The target is a DUF1573 domain-containing protein from Capnocytophaga.

Target sequence: MKRIFLLVGVALLAACNNNGTDAANKIKQSNLEAAEKLAEQATQFPQIKFEETTHDFGEIKQNVEVQTSFNFKNTGKVPLVITNATSSCGCTVPEYPKEAIAPGESGAIKVVYNGSGKDAISKTVTLTTNTEQGTELLTIKAFVKE

Starting minibinder, 83 residues: DFLLRELLRELRRARNSPGSLEYFRRIYELVHEIRENPGEFSGIDPRALRLFIRMAWRVVGQGRLTREQIEIMIDFVEAFLSQ

This is the structural model for those sequences.
Amino acid sequence: MKRIFLLVGVALLAACNNNGTDAANKIKQSNLEAAEKLAEQATQFPQIKFEETTHDFGEIKQNVEVQTSFNFKNTGKVPLVITNATSSCGCTVPEYPKEAIAPGESGAIKVVYNGSGKDAISKTVTLTTNTEQGTELLTIKAFVKE
Amino acid sequence: DFLLRELLRELRRARNSPGSLEYFRRIYELVHEIRENPGEFSGIDPRALRLFIRMAWRVVGQGRLTREQIEIMIDFVEAFLSQ
């Protein structure tokens, strides 16, 4: 019994069991009720907190690989999962923990830049996560000397 | 329709390996895409679809899927695909 339909006075037998809803009739009632319960619970998302989100390598020699790590902590109450990591170019390779990060635990995103640019460069890494925001941005910078 | 078929495939795989982060990642991406594109499913009962999306989003936010949650999601997606 859903409270929302009980308020419709006219919702006698027709209104709330109106189910132009062939799908609802095919779903097990216990699963429908469980889904309603899951949909109503307050969802806890993990919270990811980075020490810093921008790293500047300073001057580097062209075609010489450099790397850094972006340290983070899961400050939420549920496991954090990094589902993907991409970068703005193939010159920049992110590596992320494949394991879930438990509440209160820490991890790092390793970012390797191959040095292929020239002069000032700025490259971004996008993480996809199970946080409510869904994404996080990290930036590397350098001045590449020939 | 394509998204729902892909989701069903990944859910069935995850049912055999609950807790797999690889299947979780794929399921998360599909749920996210369905949530962002609800108009793509105009032939499906909108009340059931909204309930599914709300439930699925909250479940994947927990960072892990239980077998029970996977079975619930399968039941919805099978019903959607049988229309």

All structures and outcomes here are computed, so the verdicts reflect predicted interface quality rather than measured affinity.

## Step 1: Positions 24 and 54

What do Phe24→Val and Arg54→Trp do for the starting binder? The pair ranks worse. Originally, Phe24 rests against target Val81, and Arg54 hydrogen-bonds to the backbone of target Ala39. Valine has less reach and tryptophan is more rigid, so either contact could suffer, but the variant cannot be placed reliably enough to tell.

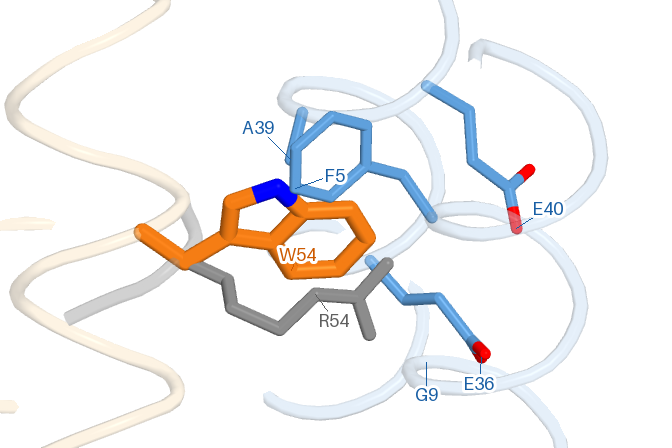
Arg54→Trp near target Glu36, Ala39 and Glu40, with the old side chain in gray, the new one in orange and target residues in blue. The close-ups each come from a single predicted structure, whose polar contacts are dashed; only those that persist from model to model count as bonds in the text.

## Step 2: Positions 63 and 75

How about Gly63→Lys with Asp75→Asn? This comes out far behind in the prediction. The binder's loop glycine only grazes the target, while Asp75 hydrogen-bonds to target Asn31 and the backbone of Lys28. Lysine may crowd the loop, though the model offers no trustworthy arrangement in which to check.

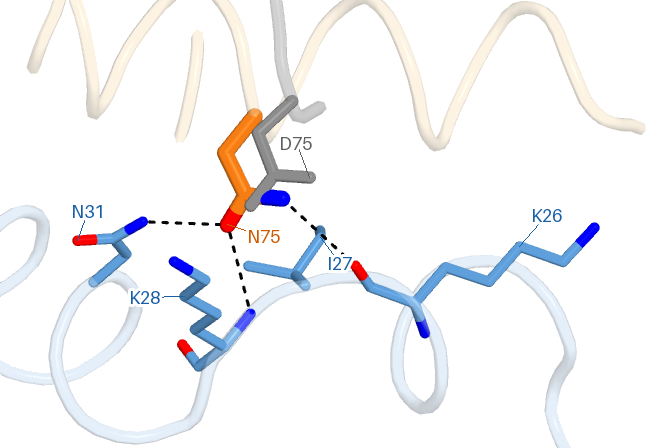
Asp75→Asn beside target Lys26, Ile27, Lys28 and Asn31.

## Step 3: Positions 24 and 71

Does Phe24→Arg with Glu71→Asp help? It is inferior to the start by the score. Binder position 71 skims target Asn31 either way. Arg24, however, finds no stable partner where phenylalanine met target Val81, and binder Leu21 loses touch with target Val81 and Glu99. A charged side chain probably suits this nonpolar spot poorly.

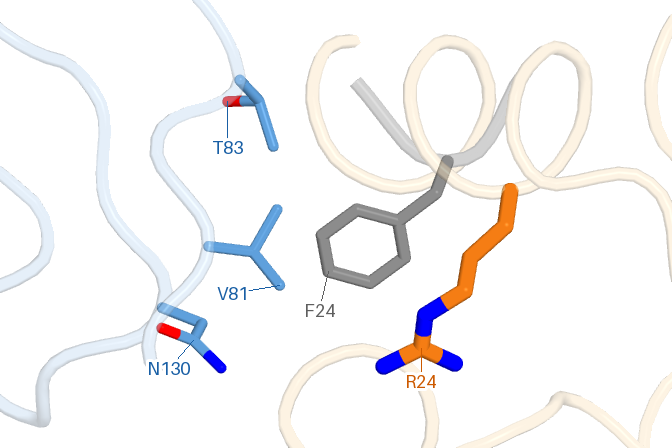
Phe24→Arg with target Val81, Thr83 and Asn130.

## Step 4: Position 60

What happens with Val60→Gln, in the binder's third helix? It ranks far better and becomes the best design so far. Valine hardly reaches target Asn130, whereas glutamine lies against it and adds a hydrogen bond through its own backbone. Binder Phe24 also meets Asn130 now, and Glu29 bonds to target Asn84, although binder Arg25 and Tyr28 lose bonds to the target backbone. A longer, polar side chain seems a better neighbor for the asparagine.

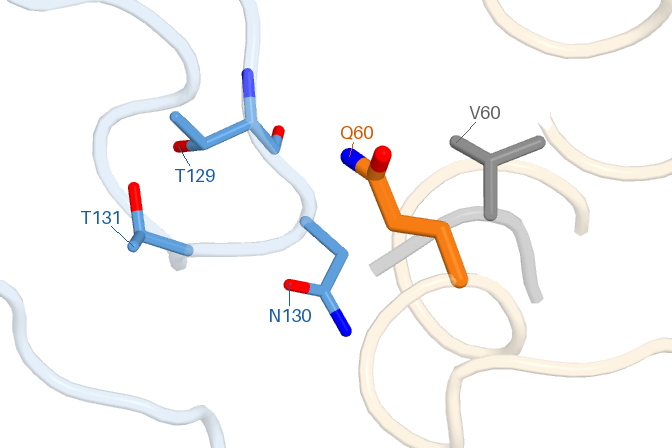
Val60→Gln next to target Thr129, Asn130 and Thr131.

## Step 5: Position 32

With Gln60 in place, is His32→Phe useful? The change is expected to reduce affinity. Histidine, on the second helix, sits against target Thr128 and Gly134, and phenylalanine trades these for Thr135. In these surroundings, the larger, nonpolar ring apparently gives up more than it gains.

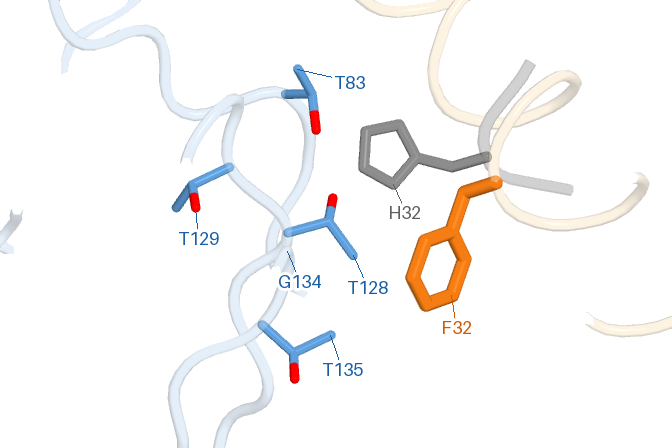
His32→Phe near target Thr128, Gly134 and Thr135.

## Step 6: Positions 60 and 61

How does the binder take Gln60→Phe and Gly61→Asn? It ranks far worse than the best design so far. Phe60 keeps the backbone hydrogen bond to target Asn130 but loses glutamine's close fit. Asn61 presses on target Phe45, where glycine only brushed the surrounding loops. Lost packing or new crowding could be responsible.

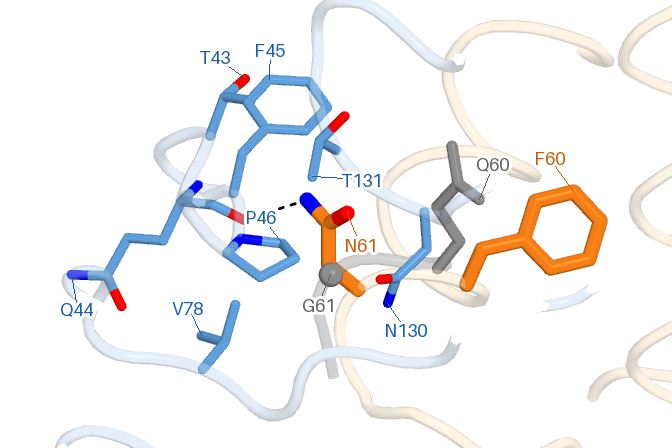
Gln60→Phe and Gly61→Asn among target Gln44, Phe45, Pro46 and Asn130.

## Step 7: Position 55

Does a swap between hydrophobic residues, Met55→Ile, matter? The prediction puts it far behind. Both side chains touch Ala35, Leu38 and Ala39 on a target helix, so the local contacts do not explain the drop. Elsewhere, binder Trp57 loses its bond to the backbone of target Glu132. Perhaps isoleucine, which branches close to the backbone, seats the helix differently from flexible methionine.

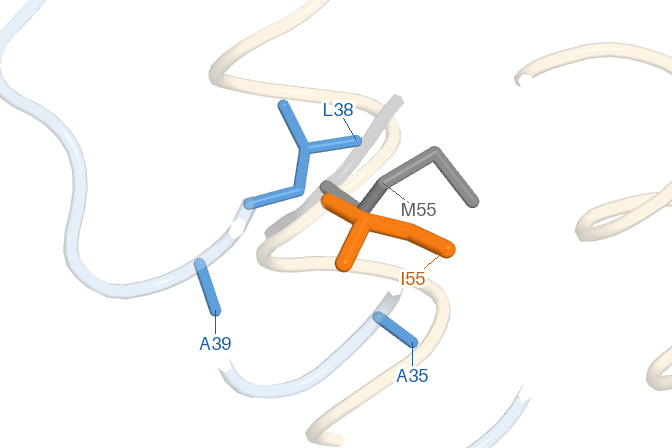
Met55→Ile facing target Ala35, Leu38 and Ala39.

## Step 8: Positions 75 and 82

What follows from Asp75→Gln and Ser82→Asp in the fourth helix? Together they rank worse. Gln75 still touches target Asn31 but lacks aspartate's hydrogen bonds to that residue and to the Lys28 backbone. Asp82 replaces serine's hydrogen bonds to target Lys26 with a salt bridge. Pairing opposite charges does not guarantee a net gain.

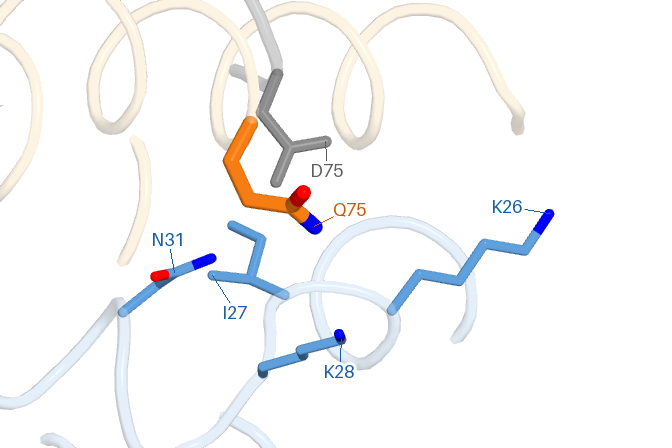
Asp75→Gln alongside target Ile27, Lys28 and Asn31.

## Step 9: Positions 60 and 61 again

What if Gln60→Val is combined with Gly61→Ala? Predicted affinity falls sharply. Valine again makes only glancing contact with target Asn130, while Ala61 bonds to Asn130 through its backbone and leans on target Phe45. Undoing step 4 probably accounts for much of the loss, which leaves alanine's own effect uncertain.

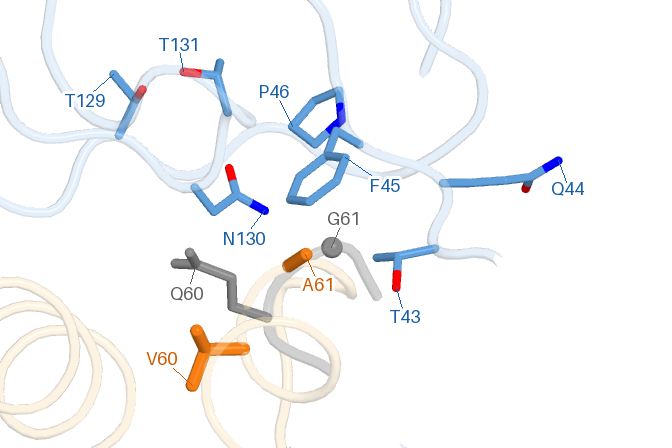
Gln60→Val and Gly61→Ala with target Phe45, Pro46 and Asn130.

## Step 10: Positions 51 and 76

How do Leu51→Phe and Phe76→Tyr fare? They are far inferior by the score. Phe51 retains leucine's contacts with target Ala35 and Glu36 and extends to Val10, Leu13 and Ala39. Tyr76 loses target Leu32, and across the interface binder Phe24 parts from target Asn130. The added bulk may shift the binder at the expense of its existing fit.

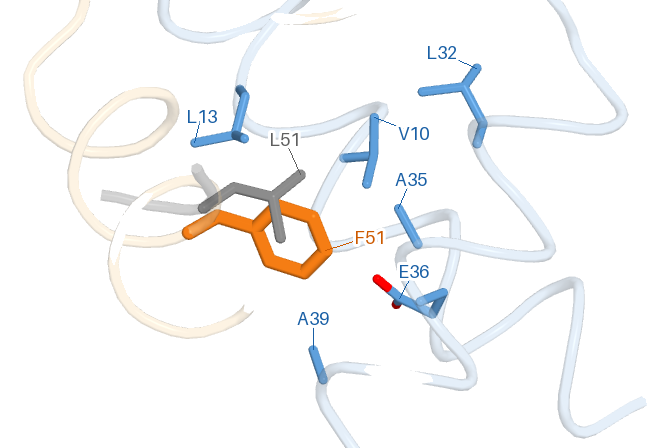
Leu51→Phe among target Val10, Leu13, Ala35, Glu36 and Ala39.

## Step 11: Positions 21 and 80

Where do Leu21→Arg and Phe80→Val leave the design? It ranks far worse, and its placement on the target becomes uncertain. Beforehand, Leu21 nestles against target Val81, Glu99 and Ala100, and Phe80 covers target Ala23. Adding charge at one site and shrinking the other plausibly weakens hydrophobic packing, but their effects cannot be separated.

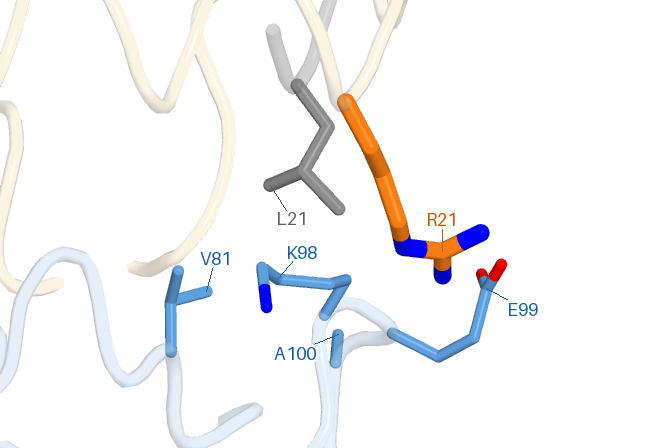
Leu21→Arg near target Val81, Lys98, Glu99 and Ala100.

## Step 12: Position 54

Is Arg54→Met an improvement? It comes out behind in the prediction. Methionine touches target Ala39 just as arginine does, so the immediate contact explains little. The cost may lie farther away, where binder Phe24 loses target Asn130 and binder Glu29 loses its bond to target Asn84.

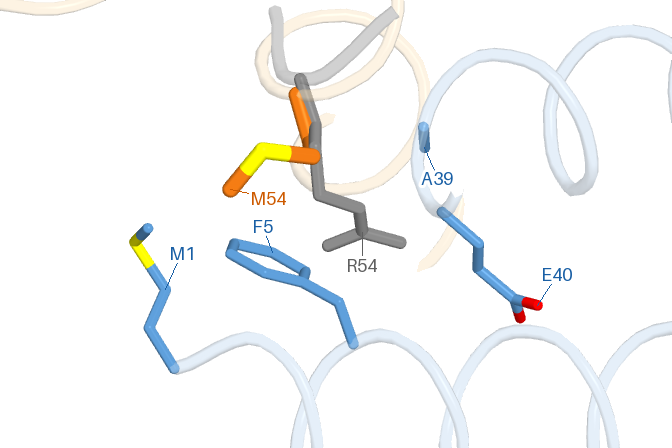
Arg54→Met with target Met1, Phe5, Ala39 and Glu40.

## Step 13: Position 48

What does a longer side chain bring in Ala48→Met? It is expected to reduce affinity greatly. Alanine scarcely meets the target, while methionine reaches target Ala23, Ala24 and Leu32. Meanwhile, binder Gln60 loses both its hydrogen bond and its packing with target Asn130, and binder Leu51 leaves target Ala35. Methionine may act as a wedge, gaining local contact while disturbing more valuable ones.

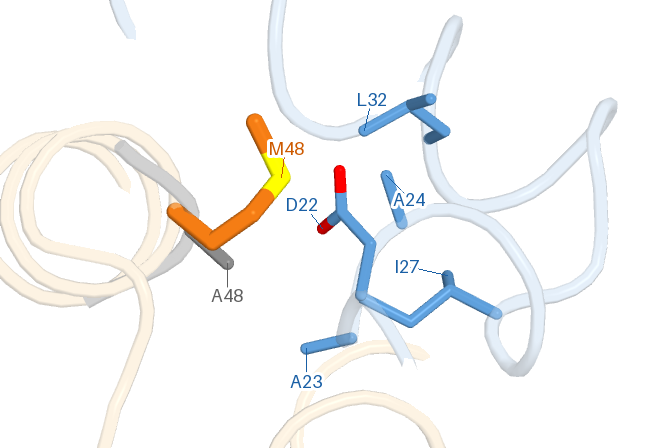
Ala48→Met beside target Ala23, Ala24, Ile27 and Leu32.

## Step 14: Positions 28 and 68

What do Tyr28→His and Glu68→Arg do together? They come out ahead in the prediction and join Gln60 in the best design so far. Where tyrosine only brushes target Thr83, histidine hydrogen-bonds to it and to the Thr129 backbone, and rests against Asn130. Arg68 bonds to target Asn31, whereas glutamate had no lasting contact. A compact polar ring and a long hydrogen-bond donor both look suited to these polar partners, and either could supply the gain.

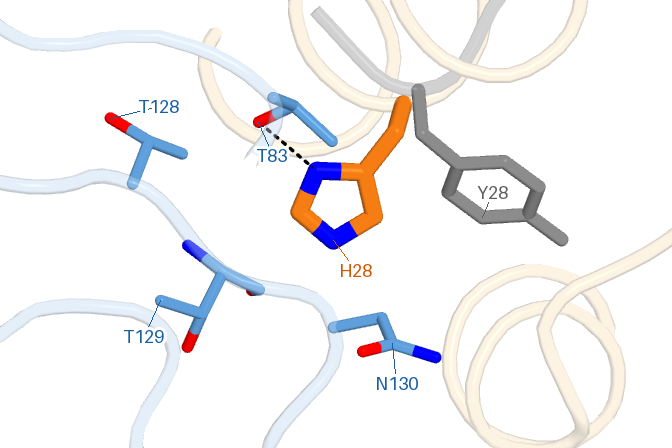
Tyr28→His with target Thr83, Thr128, Thr129 and Asn130.

## Step 15: Positions 32 and 35

Can His32→Ser and Arg35→His build on that? The variant ranks worse. Serine stays marginally in touch with target Thr128 but loses Thr135, and His35 gives up arginine's faint contact with target Glu132 and Gln133. Such light contacts explain little, though binder Arg58 also loses its hydrogen bond to target Thr43.

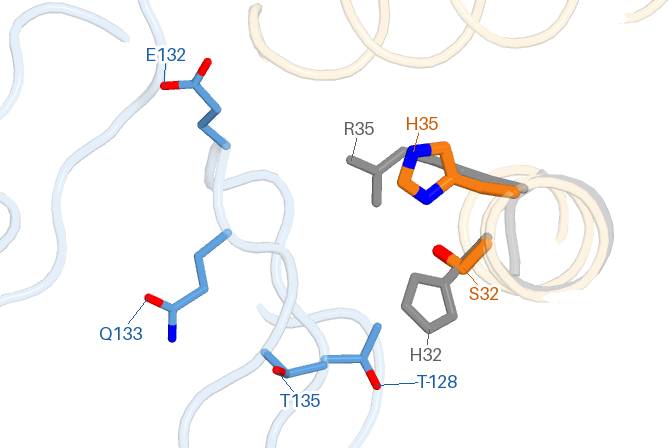
His32→Ser and Arg35→His near target Thr128, Glu132, Gln133 and Thr135.

## Step 16: Positions 29 and 32

What about Glu29→Arg with His32→Phe? The pair is expected to enhance affinity, and both changes are carried forward. Glutamate bonded to target Thr83; arginine bonds to that residue's backbone and lies along Thr83 and Asn84. Phe32 settles onto target Thr128 and Thr135, which histidine only skimmed, perhaps using the threonines' methyl groups.

His32→Phe ranked worse alone in step 5. Its new binder neighbors, His28 and Arg29, may help it fit, or arginine may simply outweigh its cost.

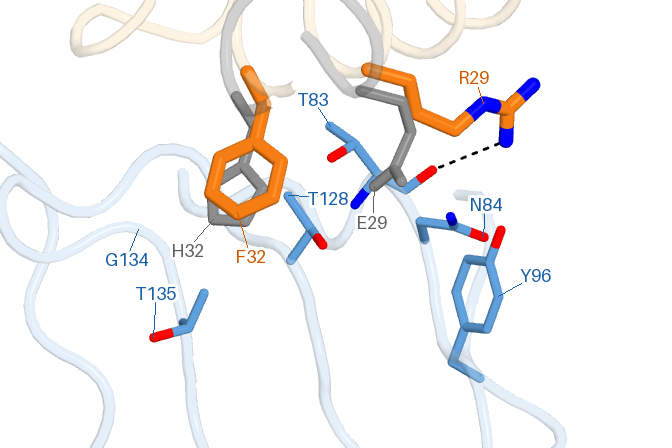
Glu29→Arg and His32→Phe facing target Thr83, Asn84, Thr128 and Thr135.

## Step 17: Positions 75 and 83

Do Asp75→Tyr and Gln83→Asn move the ranking? It stays about level, and neither is kept. Tyrosine preserves aspartate's hydrogen bonds to target Asn31 and the Lys28 backbone, suggesting that negative charge is dispensable here. At the binder's tip, Asn83 leaves target Asp22 and Ala23 and just grazes Lys26, with no evident net cost.

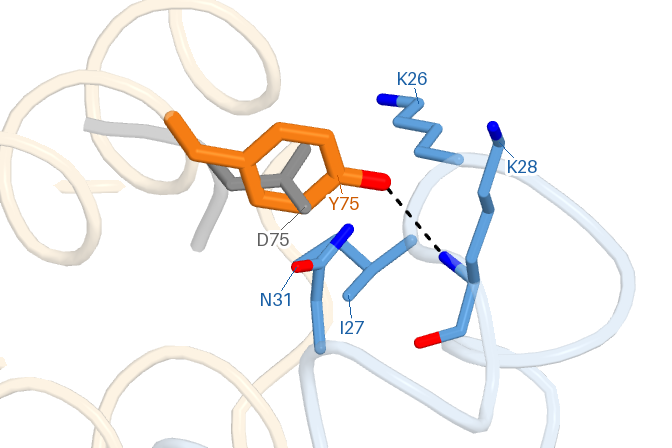
Asp75→Tyr beside target Ile27, Lys28 and Asn31.

## Step 18: Positions 68 and 75

How do Arg68→Leu and Asp75→Leu compare with the best design so far? They roughly tie by the score and are not adopted. The hydrogen bonds from these positions to target Asn31 and Lys28 vanish, leaving only slight contacts. New interactions, including a salt bridge from binder Arg54 to target Glu36, may compensate, or the lost bonds may be worth little.

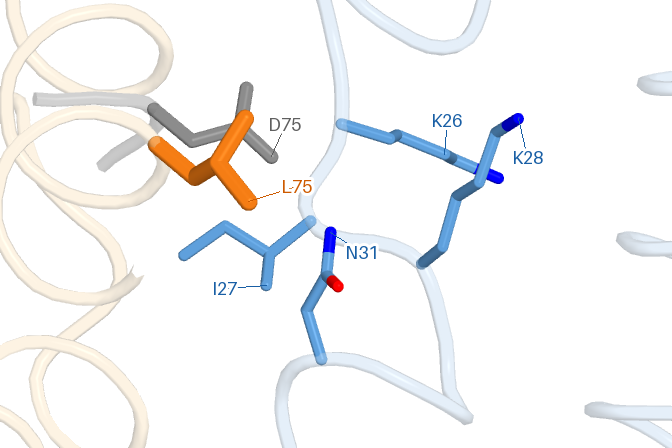
Asp75→Leu with target Lys26, Ile27, Lys28 and Asn31.

## Step 19: Positions 24 and 58

What is the effect of Phe24→Leu with Arg58→Tyr? The design ranks far worse. Leu24 holds on to target Val81 but no longer reaches Asn130. Tyr58 lies against target Leu38, Gln41, Ala42 and Phe45, yet lacks arginine's hydrogen bonds to Thr43 and the backbones of Ala39 and Gln41. Arginine likely suits the carbonyls exposed where this target helix ends, although either change could drive the loss.

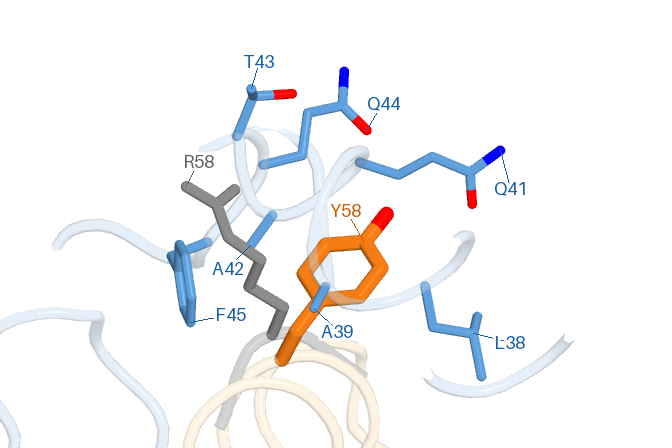
Arg58→Tyr among target Leu38, Ala39, Gln41, Thr43 and Phe45.

## The resulting design

The best design overall comes from step 16 and ranks far better than the start. It carries Tyr28→His, Glu29→Arg, His32→Phe, Val60→Gln and Glu68→Arg, and its interface is predicted with confidence.

Final sequence: DFLLRELLRELRRARNSPGSLEYFRRIHRLVFEIRENPGEFSGIDPRALRLFIRMAWRVQGQGRLTRRQIEIMIDFVEAFLSQ

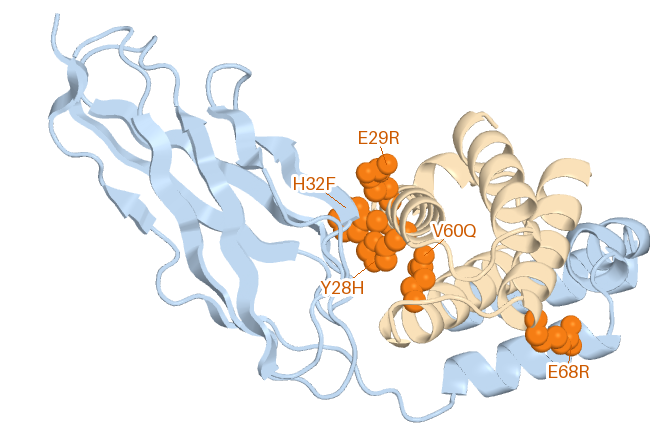
The final complex, with the target in pale blue, the binder in pale orange and side chains that differ from the start as orange spheres.

## What this target wants

The predictions favor polar partners around target Thr83, Asn84 and Asn130. Binder Gln60 has the clearest support, as the only gain made by a lone change. His28, Arg29 and the neighboring nonpolar Phe32 are favored in combination. Beside target Val81, the preferred designs keep hydrophobic Leu21 and Phe24.

Along the target helix bearing Ala35, Leu38 and Ala39, the predictions favor the binder's Leu51, flexible Met55 and arginines at 54 and 58. Binder positions 68 and 75 appear more permissive, since leucines there tie, though pairs containing Asn75 or Gln75 fall behind.

The predictions argue against methionine at binder position 48 and isoleucine at 55. Less certainly, because the changes came in pairs, they disfavor extra bulk at 51, 61 and 63 and arginine at 21 or 24. Above all, they favor new contacts that leave the binder engaged with target Asn130.